A binder for YpoC, an uncharacterized protein from Bacillus subtilis, faces a mixed chemical problem. The site combines aromatic rings with charged and polar groups, so the binder must cover greasy surface while offering partners to groups that would otherwise prefer water.

The target sequence: MTQAKEVLASYEQYLRSLGQKSSSDMKKTLQTNPVYFDFCTELQGDLPWEDSGKYVPLLFEVWDDIKASLLPVFQTRKSRCDQNEMLKGIVCLLASLHWTAGEPVKSLDWQELREKSYPAKPINWAERVEFILLKPTQYHCFIQLDELITEMKKHFYKYHAMNR

The starting design, a 74-residue minibinder: SKEVERILRALLGTSPAGEKVFETLASLGKSLEKPREVVESGKISPDFAEDFEEGLRLWAEFAKRQIKAFKESQ

A model of the two together, with the target as the first chain:
Amino acid sequence: MTQAKEVLASYEQYLRSLGQKSSSDMKKTLQTNPVYFDFCTELQGDLPWEDSGKYVPLLFEVWDDIKASLLPVFQTRKSRCDQNEMLKGIVCLLASLHWTAGEPVKSLDWQELREKSYPAKPINWAERVEFILLKPTQYHCFIQLDELITEMKKHFYKYHAMNR
Amino acid sequence: SKEVERILRALLGTSPAGEKVFETLASLGKSLEKPREVVESGKISPDFAEDFEEGLRLWAEFAKRQIKAFKESQ
């Protein structure tokens, strides 16, 4: 519990420090900060959680880009990867859980995140994320996160199709 | 492995709460076994082995805490 709470709280401070600039390209905005819109103090235009069918798939694409950058690291070098890239992937998962419910991510307070009800979620996702956050730079954590996001993808499309 | 899964089954039983803990631990353990694909490619480094040992230790400590919490909730 303490590790997940501390790591996510620190990462939230980092994400909130990134400023309010966005690209007209939604994908590029999310590549820098998946919860840019969720943490933005003045929002105009479309809100991603209000049109999850359009915007949740972009979170999965951001993870695909992260995965493409991390996989060669494990294949040709040391077994550890960039922690911030793994944390960004976890935030992609968290944003997908929230936007699918039609809600923004309000904070990265771990207690609140794990206790919230989600209409679409991977099985045992909170315990799996807690374990990843013990040492997120290790290869097996990358594998587990990819499994989580793959499972979330399946749940999202099933839920979205049923609740259009 | 089968032996670890059999022991976990014995400790956790078949209740919904026990099954949740079993499935979590089994999934995490399975991810730890994925380095076999890297070993078969011939790309194992000393750092990889060190991280695998650390991953196993973290898994064992996590499993111990999950099993203890499960038993205290019975």

All structures and binding outcomes here are computed predictions, not measurements. Each variant is built on the best design so far, called the template. Residues mentioned with numbers above 70 belong to the target, and the rest to the binder.

## Variant 1: Two lysines

The changes are Lys20 to Tyr and Lys34 to Val, both in helix 2. Lys20 meets the target's Asn124 and Glu127, while Lys34 leans on Ile143.

Together they leave a binder predicted to be about equally good, so the template stays. Tyr20 replaces a salt bridge to Glu127 with a hydrogen bond, perhaps a fair trade. Val34 makes no lasting contact.

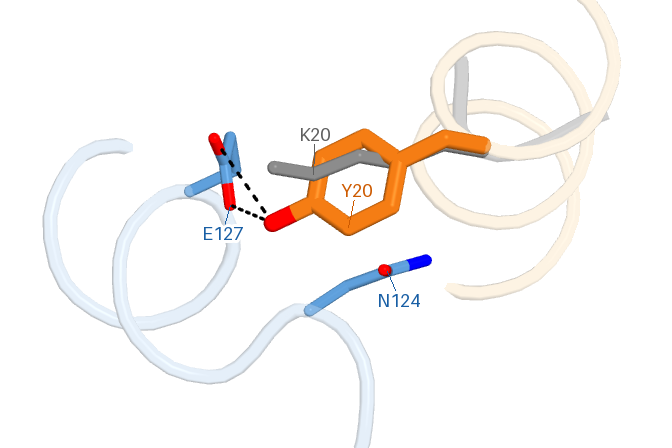
Lys20 to Tyr beside Asn124 and Glu127, with the old side chain gray, the new one orange and target residues blue. Dashes in these pictures mark polar contacts in a single prediction; some don't hold up in repeat predictions, and the text doesn't count them.

## Variant 2: Redistributing rings

This variant combines Gly29 to Tyr, Ile44 to Phe, Phe48 to Leu and Phe52 to Tyr. Of the old residues, only Phe48 in helix 3 steadily touches the target, at Ser79.

The prediction is a far better binder, and it becomes the template. Leu48 keeps the Ser79 contact, Phe44 in the loop grazes Arg77, and neither tyrosine engages the target. These modest contacts do not explain the gain, and no single change can claim it.

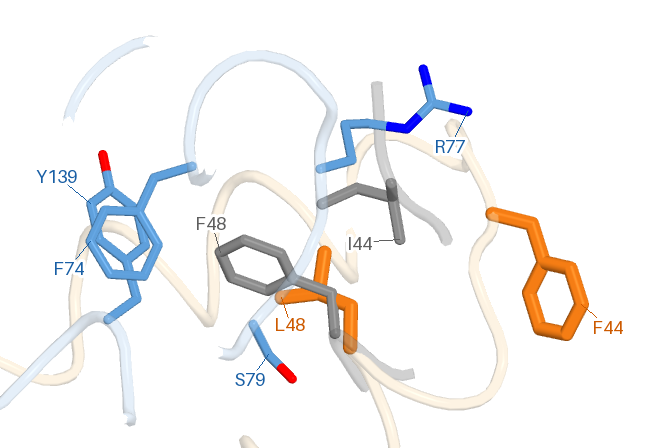
Phe48 to Leu and Ile44 to Phe, near the target's Phe74, Arg77, Ser79 and Tyr139.

## Variant 3: Position 28

Leu28 to Met alters a helix 2 residue nestled against Arg128, Phe131 and Gln144.

Taken alone, this change is expected to make binding far weaker, so leucine stays. Met28 retains only Phe131 of those partners. Both side chains are hydrophobic, which suggests that leucine's branched shape matters.

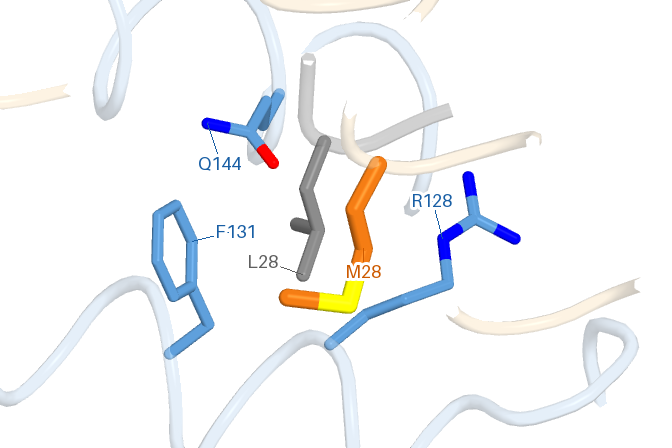
Leu28 to Met among the target's Arg128, Phe131 and Gln144.

## Variant 4: A longer acid

Asp47 to Glu lengthens a helix 3 side chain that only brushes Ser79.

The predicted call is slightly enhanced binding, and Glu47 joins the template. It rests against Ser79 and forms a salt bridge with Arg80, plus a hydrogen bond to that arginine's backbone. The extra methylene probably brings the carboxylate within reach.

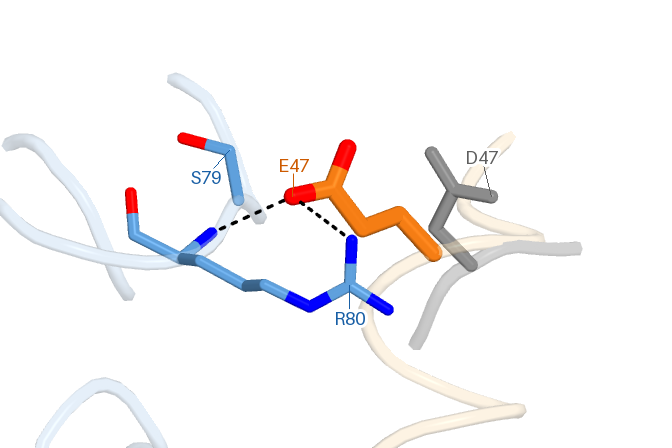
Asp47 to Glu beside the target's Ser79 and Arg80.

## Variant 5: Across two helices

The changes are Val38 to Ala, Glu47 to Ala, Leu56 to Ile and Gln66 to Lys. Val38 touches Lys78, Glu47 holds Ser79 and Arg80, Gln66 skims Glu127, and Leu56 has no regular target partner.

Modelled affinity weakens, and the set is dropped. Lys66 gains a salt bridge to Glu130, but the alanines give up Lys78 and Arg80. A looser hold on that target loop may be responsible.

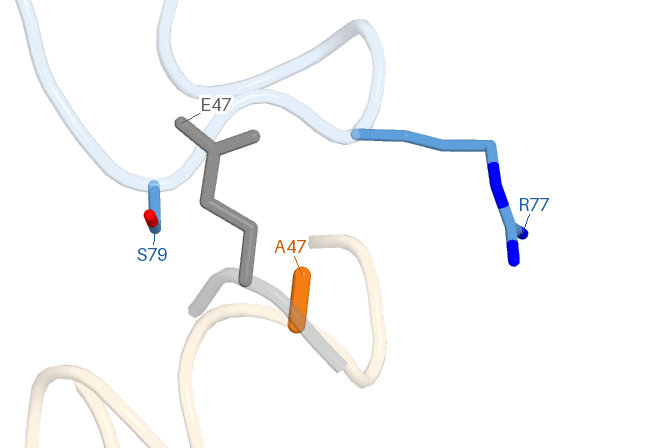
Glu47 to Ala near the target's Arg77 and Ser79, with the old binder overlaid on the new pose.

## Variant 6: Along the interface

Here Lys20 to His comes with Leu32 to Ala, Pro35 to Phe and Trp59 to Met. Lys20 bonds to Asn124, Leu32 and Pro35 meet the patch around His140, and Trp59 lies against Phe131.

The variant is predicted to lose much of its affinity and is set aside. No reliable bound arrangement emerges, so the loss cannot be traced to one contact.

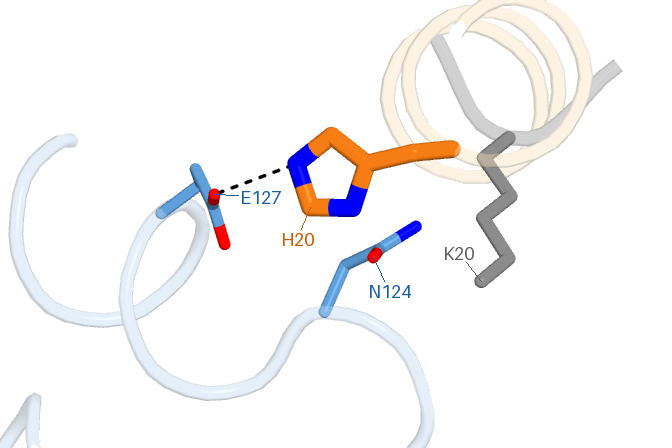
Lys20 to His with the target's Asn124 and Glu127.

## Variant 7: Smaller side chains in helix 3

Glu47 to Gly removes a partner of Arg80, and Trp59 to Phe shrinks the ring system against Phe131.

The pair leaves a weaker predicted binder and is not kept. Phe59 still reaches Phe131, whereas Gly47 loses Arg80. The missing salt bridge and glycine's poor helix propensity are plausible causes, though the smaller ring may contribute.

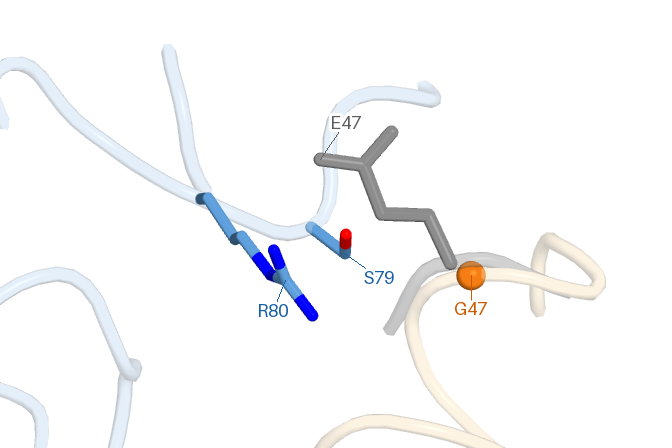
Glu47 to Gly beside the target's Ser79 and Arg80.

## Variant 8: Positions 28 and 54

Leu28 to His accompanies Glu54 to Asp. Leu28 sits against Arg128, Phe131 and Gln144, while Glu54 pairs with Lys135 and hydrogen-bonds to Gln138.

This is computed to be a far worse binder, with no trustworthy placement, and the template stands. Histidine may be too polar for leucine's niche, or aspartate too short for its partners.

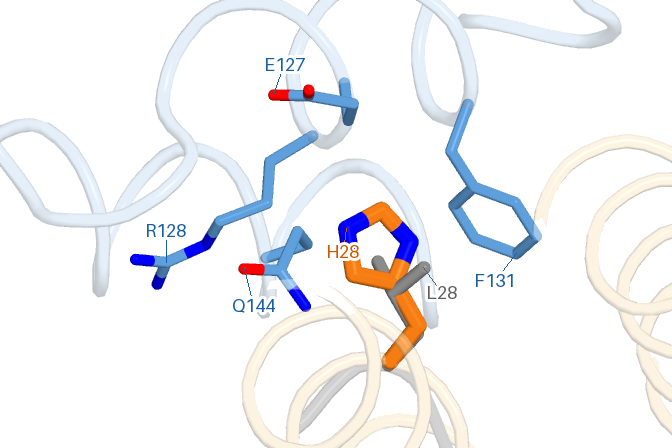
Leu28 to His among the target's Glu127, Arg128, Phe131 and Gln144.

## Variant 9: Two methionines

The changes are Ser1 to Met and Pro35 to Met. Ser1 has no stable target contact, while Pro35 in helix 2 touches Tyr139, His140 and Ile143.

This variant is expected to bind more tightly and becomes the template. Met35 lies against Tyr139 and His140, while Met1 finds no target partner. Elsewhere, Lys34 gains a salt bridge to Glu147 and Leu58 meets Phe131. Replacing proline may let the helix settle differently, although that change is not tested alone.

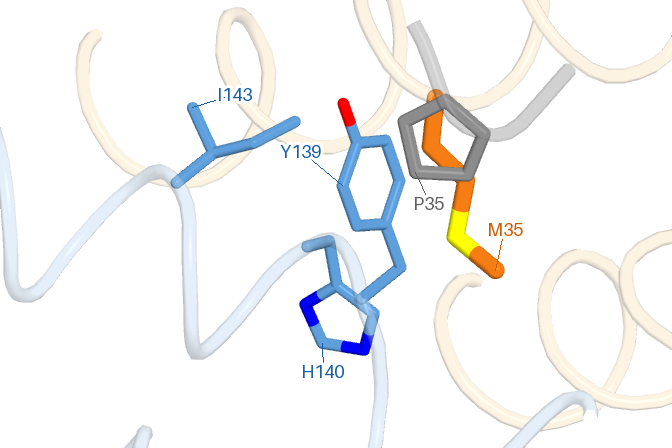
Pro35 to Met with the target's Tyr139, His140 and Ile143.

## Variant 10: Neighbors in helix 2

Ser27 to Leu is paired with Leu28 to Met. Ser27 hydrogen-bonds to Gln144, which Leu28 also touches.

The predicted call is sharply reduced binding, with no dependable complex, and neither change is kept. Met28 was already costly alone, and losing the serine hydroxyl may add to the damage.

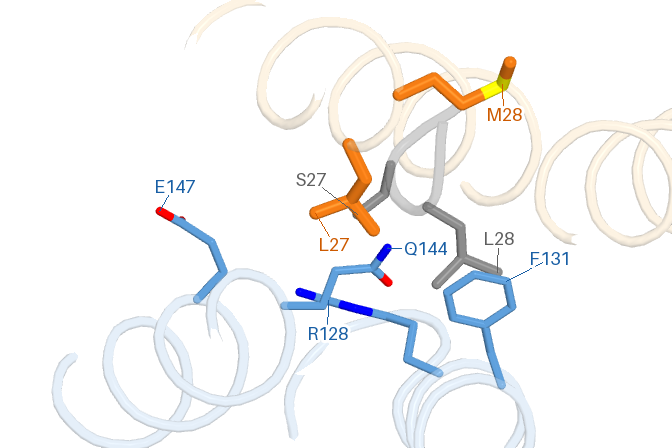
Ser27 to Leu and Leu28 to Met, near the target's Arg128, Phe131, Gln144 and Glu147.

## Variant 11: Position 55

Gly55 to Lys adds a long, charged side chain where helix 3 lightly brushes Phe131, Gln138 and His140.

Computed affinity falls steeply, so glycine stays. The binder has no convincing bound position. The likely reason is that the helix passes too close to the target here to accommodate lysine.

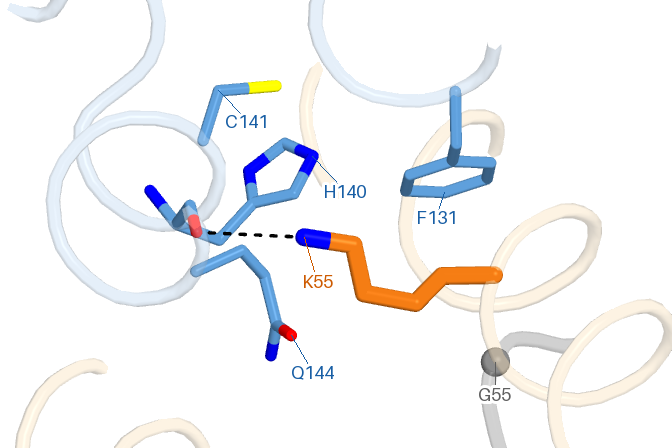
Gly55 to Lys near the target's Phe131, His140, Cys141 and Gln144, with the old binder overlaid on the new pose.

## Variant 12: Hydrophobic positions

This set is Met35 to Leu, Phe44 to Tyr, Leu48 to Tyr and Trp59 to Phe. In the template, Phe44 now rests against Phe74, Gln75 and Tyr139. Met35 covers Tyr139 and His140, Leu48 meets Ser79, and Trp59 meets Phe131.

The variant is predicted to lose affinity and is discarded. Leu35 and Phe59 keep their partners, and both tyrosines hydrogen-bond to the target backbone. Tyr44, however, leaves Phe74 and Tyr139, and the new bonds may not repay the lost packing.

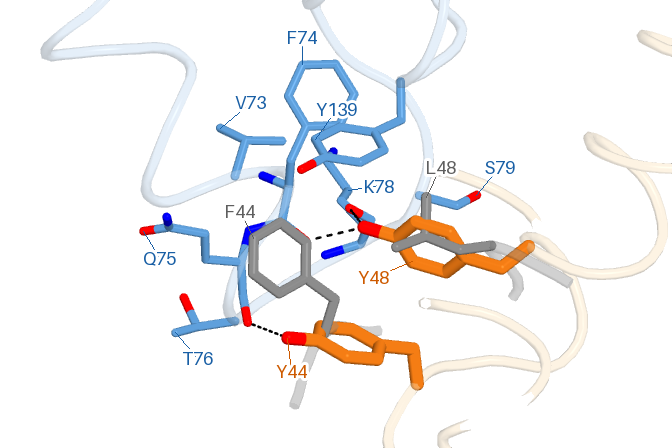
Leu48 to Tyr and Phe44 to Tyr, with target residues including Phe74, Gln75, Lys78, Ser79 and Tyr139.

## Variant 13: Position 20

Lys20 to Gln removes the charge from a residue whose contact is now a backbone hydrogen bond with Asn124.

The change leaves an about equally good predicted binder, and Lys20 stays. Gln20 keeps that bond and adds one to Glu127, while Asp51 loses its salt bridge to Arg80. As the tyrosine variant also suggests, positive charge seems dispensable here.

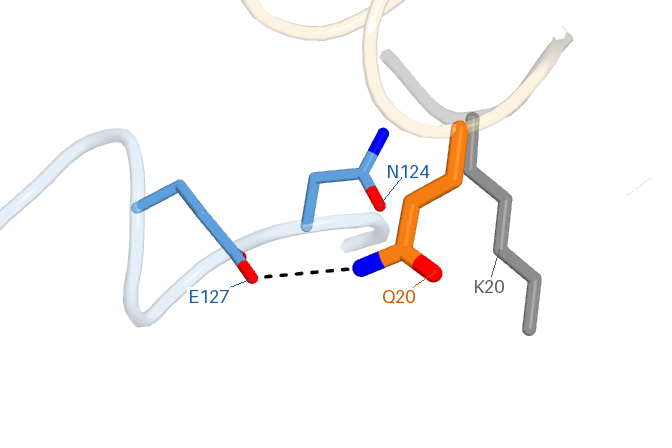
Lys20 to Gln beside the target's Asn124 and Glu127.

## Variant 14: From acid to hydrocarbon

Asp51 to Ile replaces a helix 3 residue that hydrogen-bonds to Ser79, forms a salt bridge with Arg80 and touches Gln138.

The prediction is a worse binder, so aspartate remains. Ile51 still touches Arg80 and Gln138 but makes neither polar bond. Filling this space is apparently not enough.

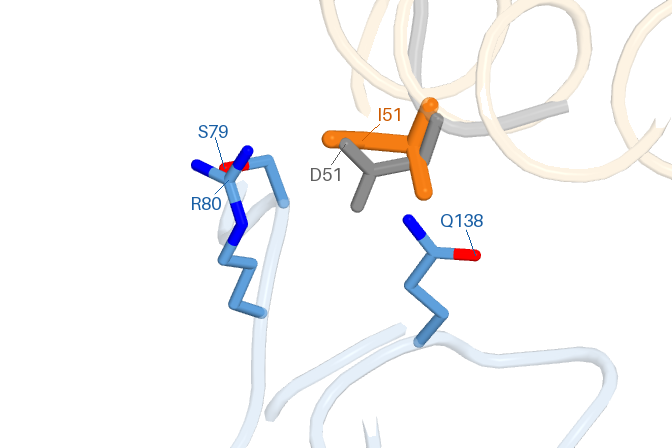
Asp51 to Ile among the target's Ser79, Arg80 and Gln138.

## Variant 15: More polar side chains

The changes are Ala26 to Lys, Met35 to His, Phe44 to Tyr and Leu48 to Ser. Ala26 has no lasting target contact, Met35 and Phe44 share Tyr139, and Leu48 touches Ser79.

The variant is expected to bind about as tightly as the template, which stays. His35 keeps Tyr139 and His140 and bonds to the latter's backbone. Tyr44 touches Tyr139, Ser48 makes a backbone hydrogen bond with Ser79, and Lys26 stays unengaged. Similar coverage may explain the tie.

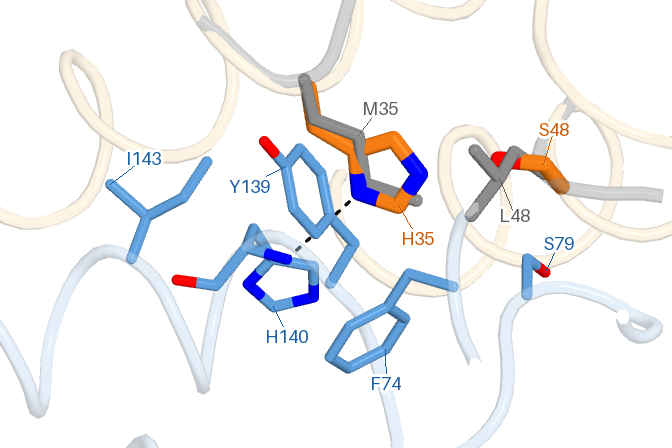
Met35 to His and Leu48 to Ser, near the target's Phe74, Ser79, Tyr139, His140 and Ile143.

## Variant 16: Positions 23 and 48

Glu23 to Leu joins Leu48 to Tyr. Glu23 in helix 2 only grazes Ile123 and Asn124, while Leu48 sits against Ser79.

The predicted call is greatly reduced binding, without a credible docked structure, and the pair is dropped. Both variants containing Tyr48 fare poorly, which casts suspicion on it, but neither isolates it.

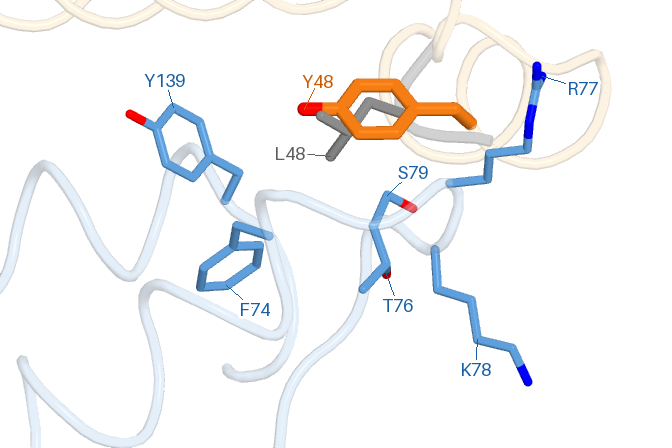
Leu48 to Tyr with target residues including Phe74, Lys78, Ser79 and Tyr139.

## Variant 17: An amide and an indole

Met35 to Gln comes with Phe44 to Trp. Met35 contacts Tyr139 and His140, and Phe44 contacts Phe74, Gln75 and Tyr139.

The variant is predicted to keep roughly the template's affinity and is not adopted. Both positions retain their partners, while Gln35 bonds to the His140 backbone and Trp44 also reaches Leu71. The added contacts bring no evident benefit.

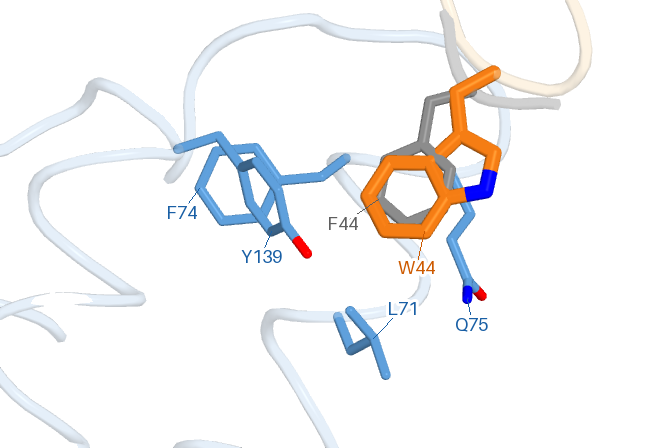
Phe44 to Trp among the target's Leu71, Phe74, Gln75 and Tyr139.

## What this target wants

The best design is variant 9, predicted to bind far better than the start. It carries Met1, Tyr29, Met35, Phe44, Glu47, Leu48 and Tyr52.

Its sequence: MKEVERILRALLGTSPAGEKVFETLASLYKSLEKMREVVESGKFSPELAEDYEEGLRLWAEFAKRQIKAFKESQ

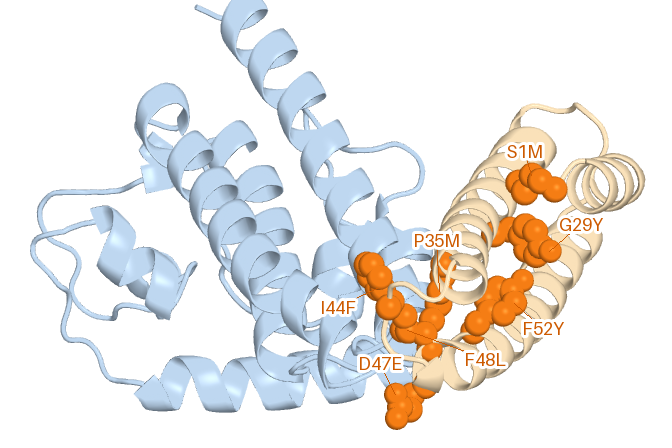
The final complex, with the target pale blue, the binder pale orange and side chains that differ from the start as orange spheres.

The predictions favor a hydrophobic center around the target's Phe131, built from the binder's Leu28, Leu58, Trp59 and Phe62, with tiny Gly55 alongside. Leu28 and Gly55 have the clearest support, since a single change at either is very costly.

Around that center, they favor polar partners. Asp51 and Glu54 face the target's Arg80 and Lys135, Ser27 and Ser31 bond to Gln144, and Lys34 pairs with Glu147. Glutamate has a slight edge over aspartate at 47, although its salt bridge is not a steady feature of the final complex.

Other positions look more flexible. Position 20 accepts Gln, and in combined changes 35 accepts His or Gln against Tyr139 and His140, while 44 accepts other aromatic rings. The predictions argue against Met at 28, Lys at 55 and a hydrocarbon in place of Asp51. Less certainly, they also disfavor Tyr at 48, stripping the acid from 47 and shrinking Trp59.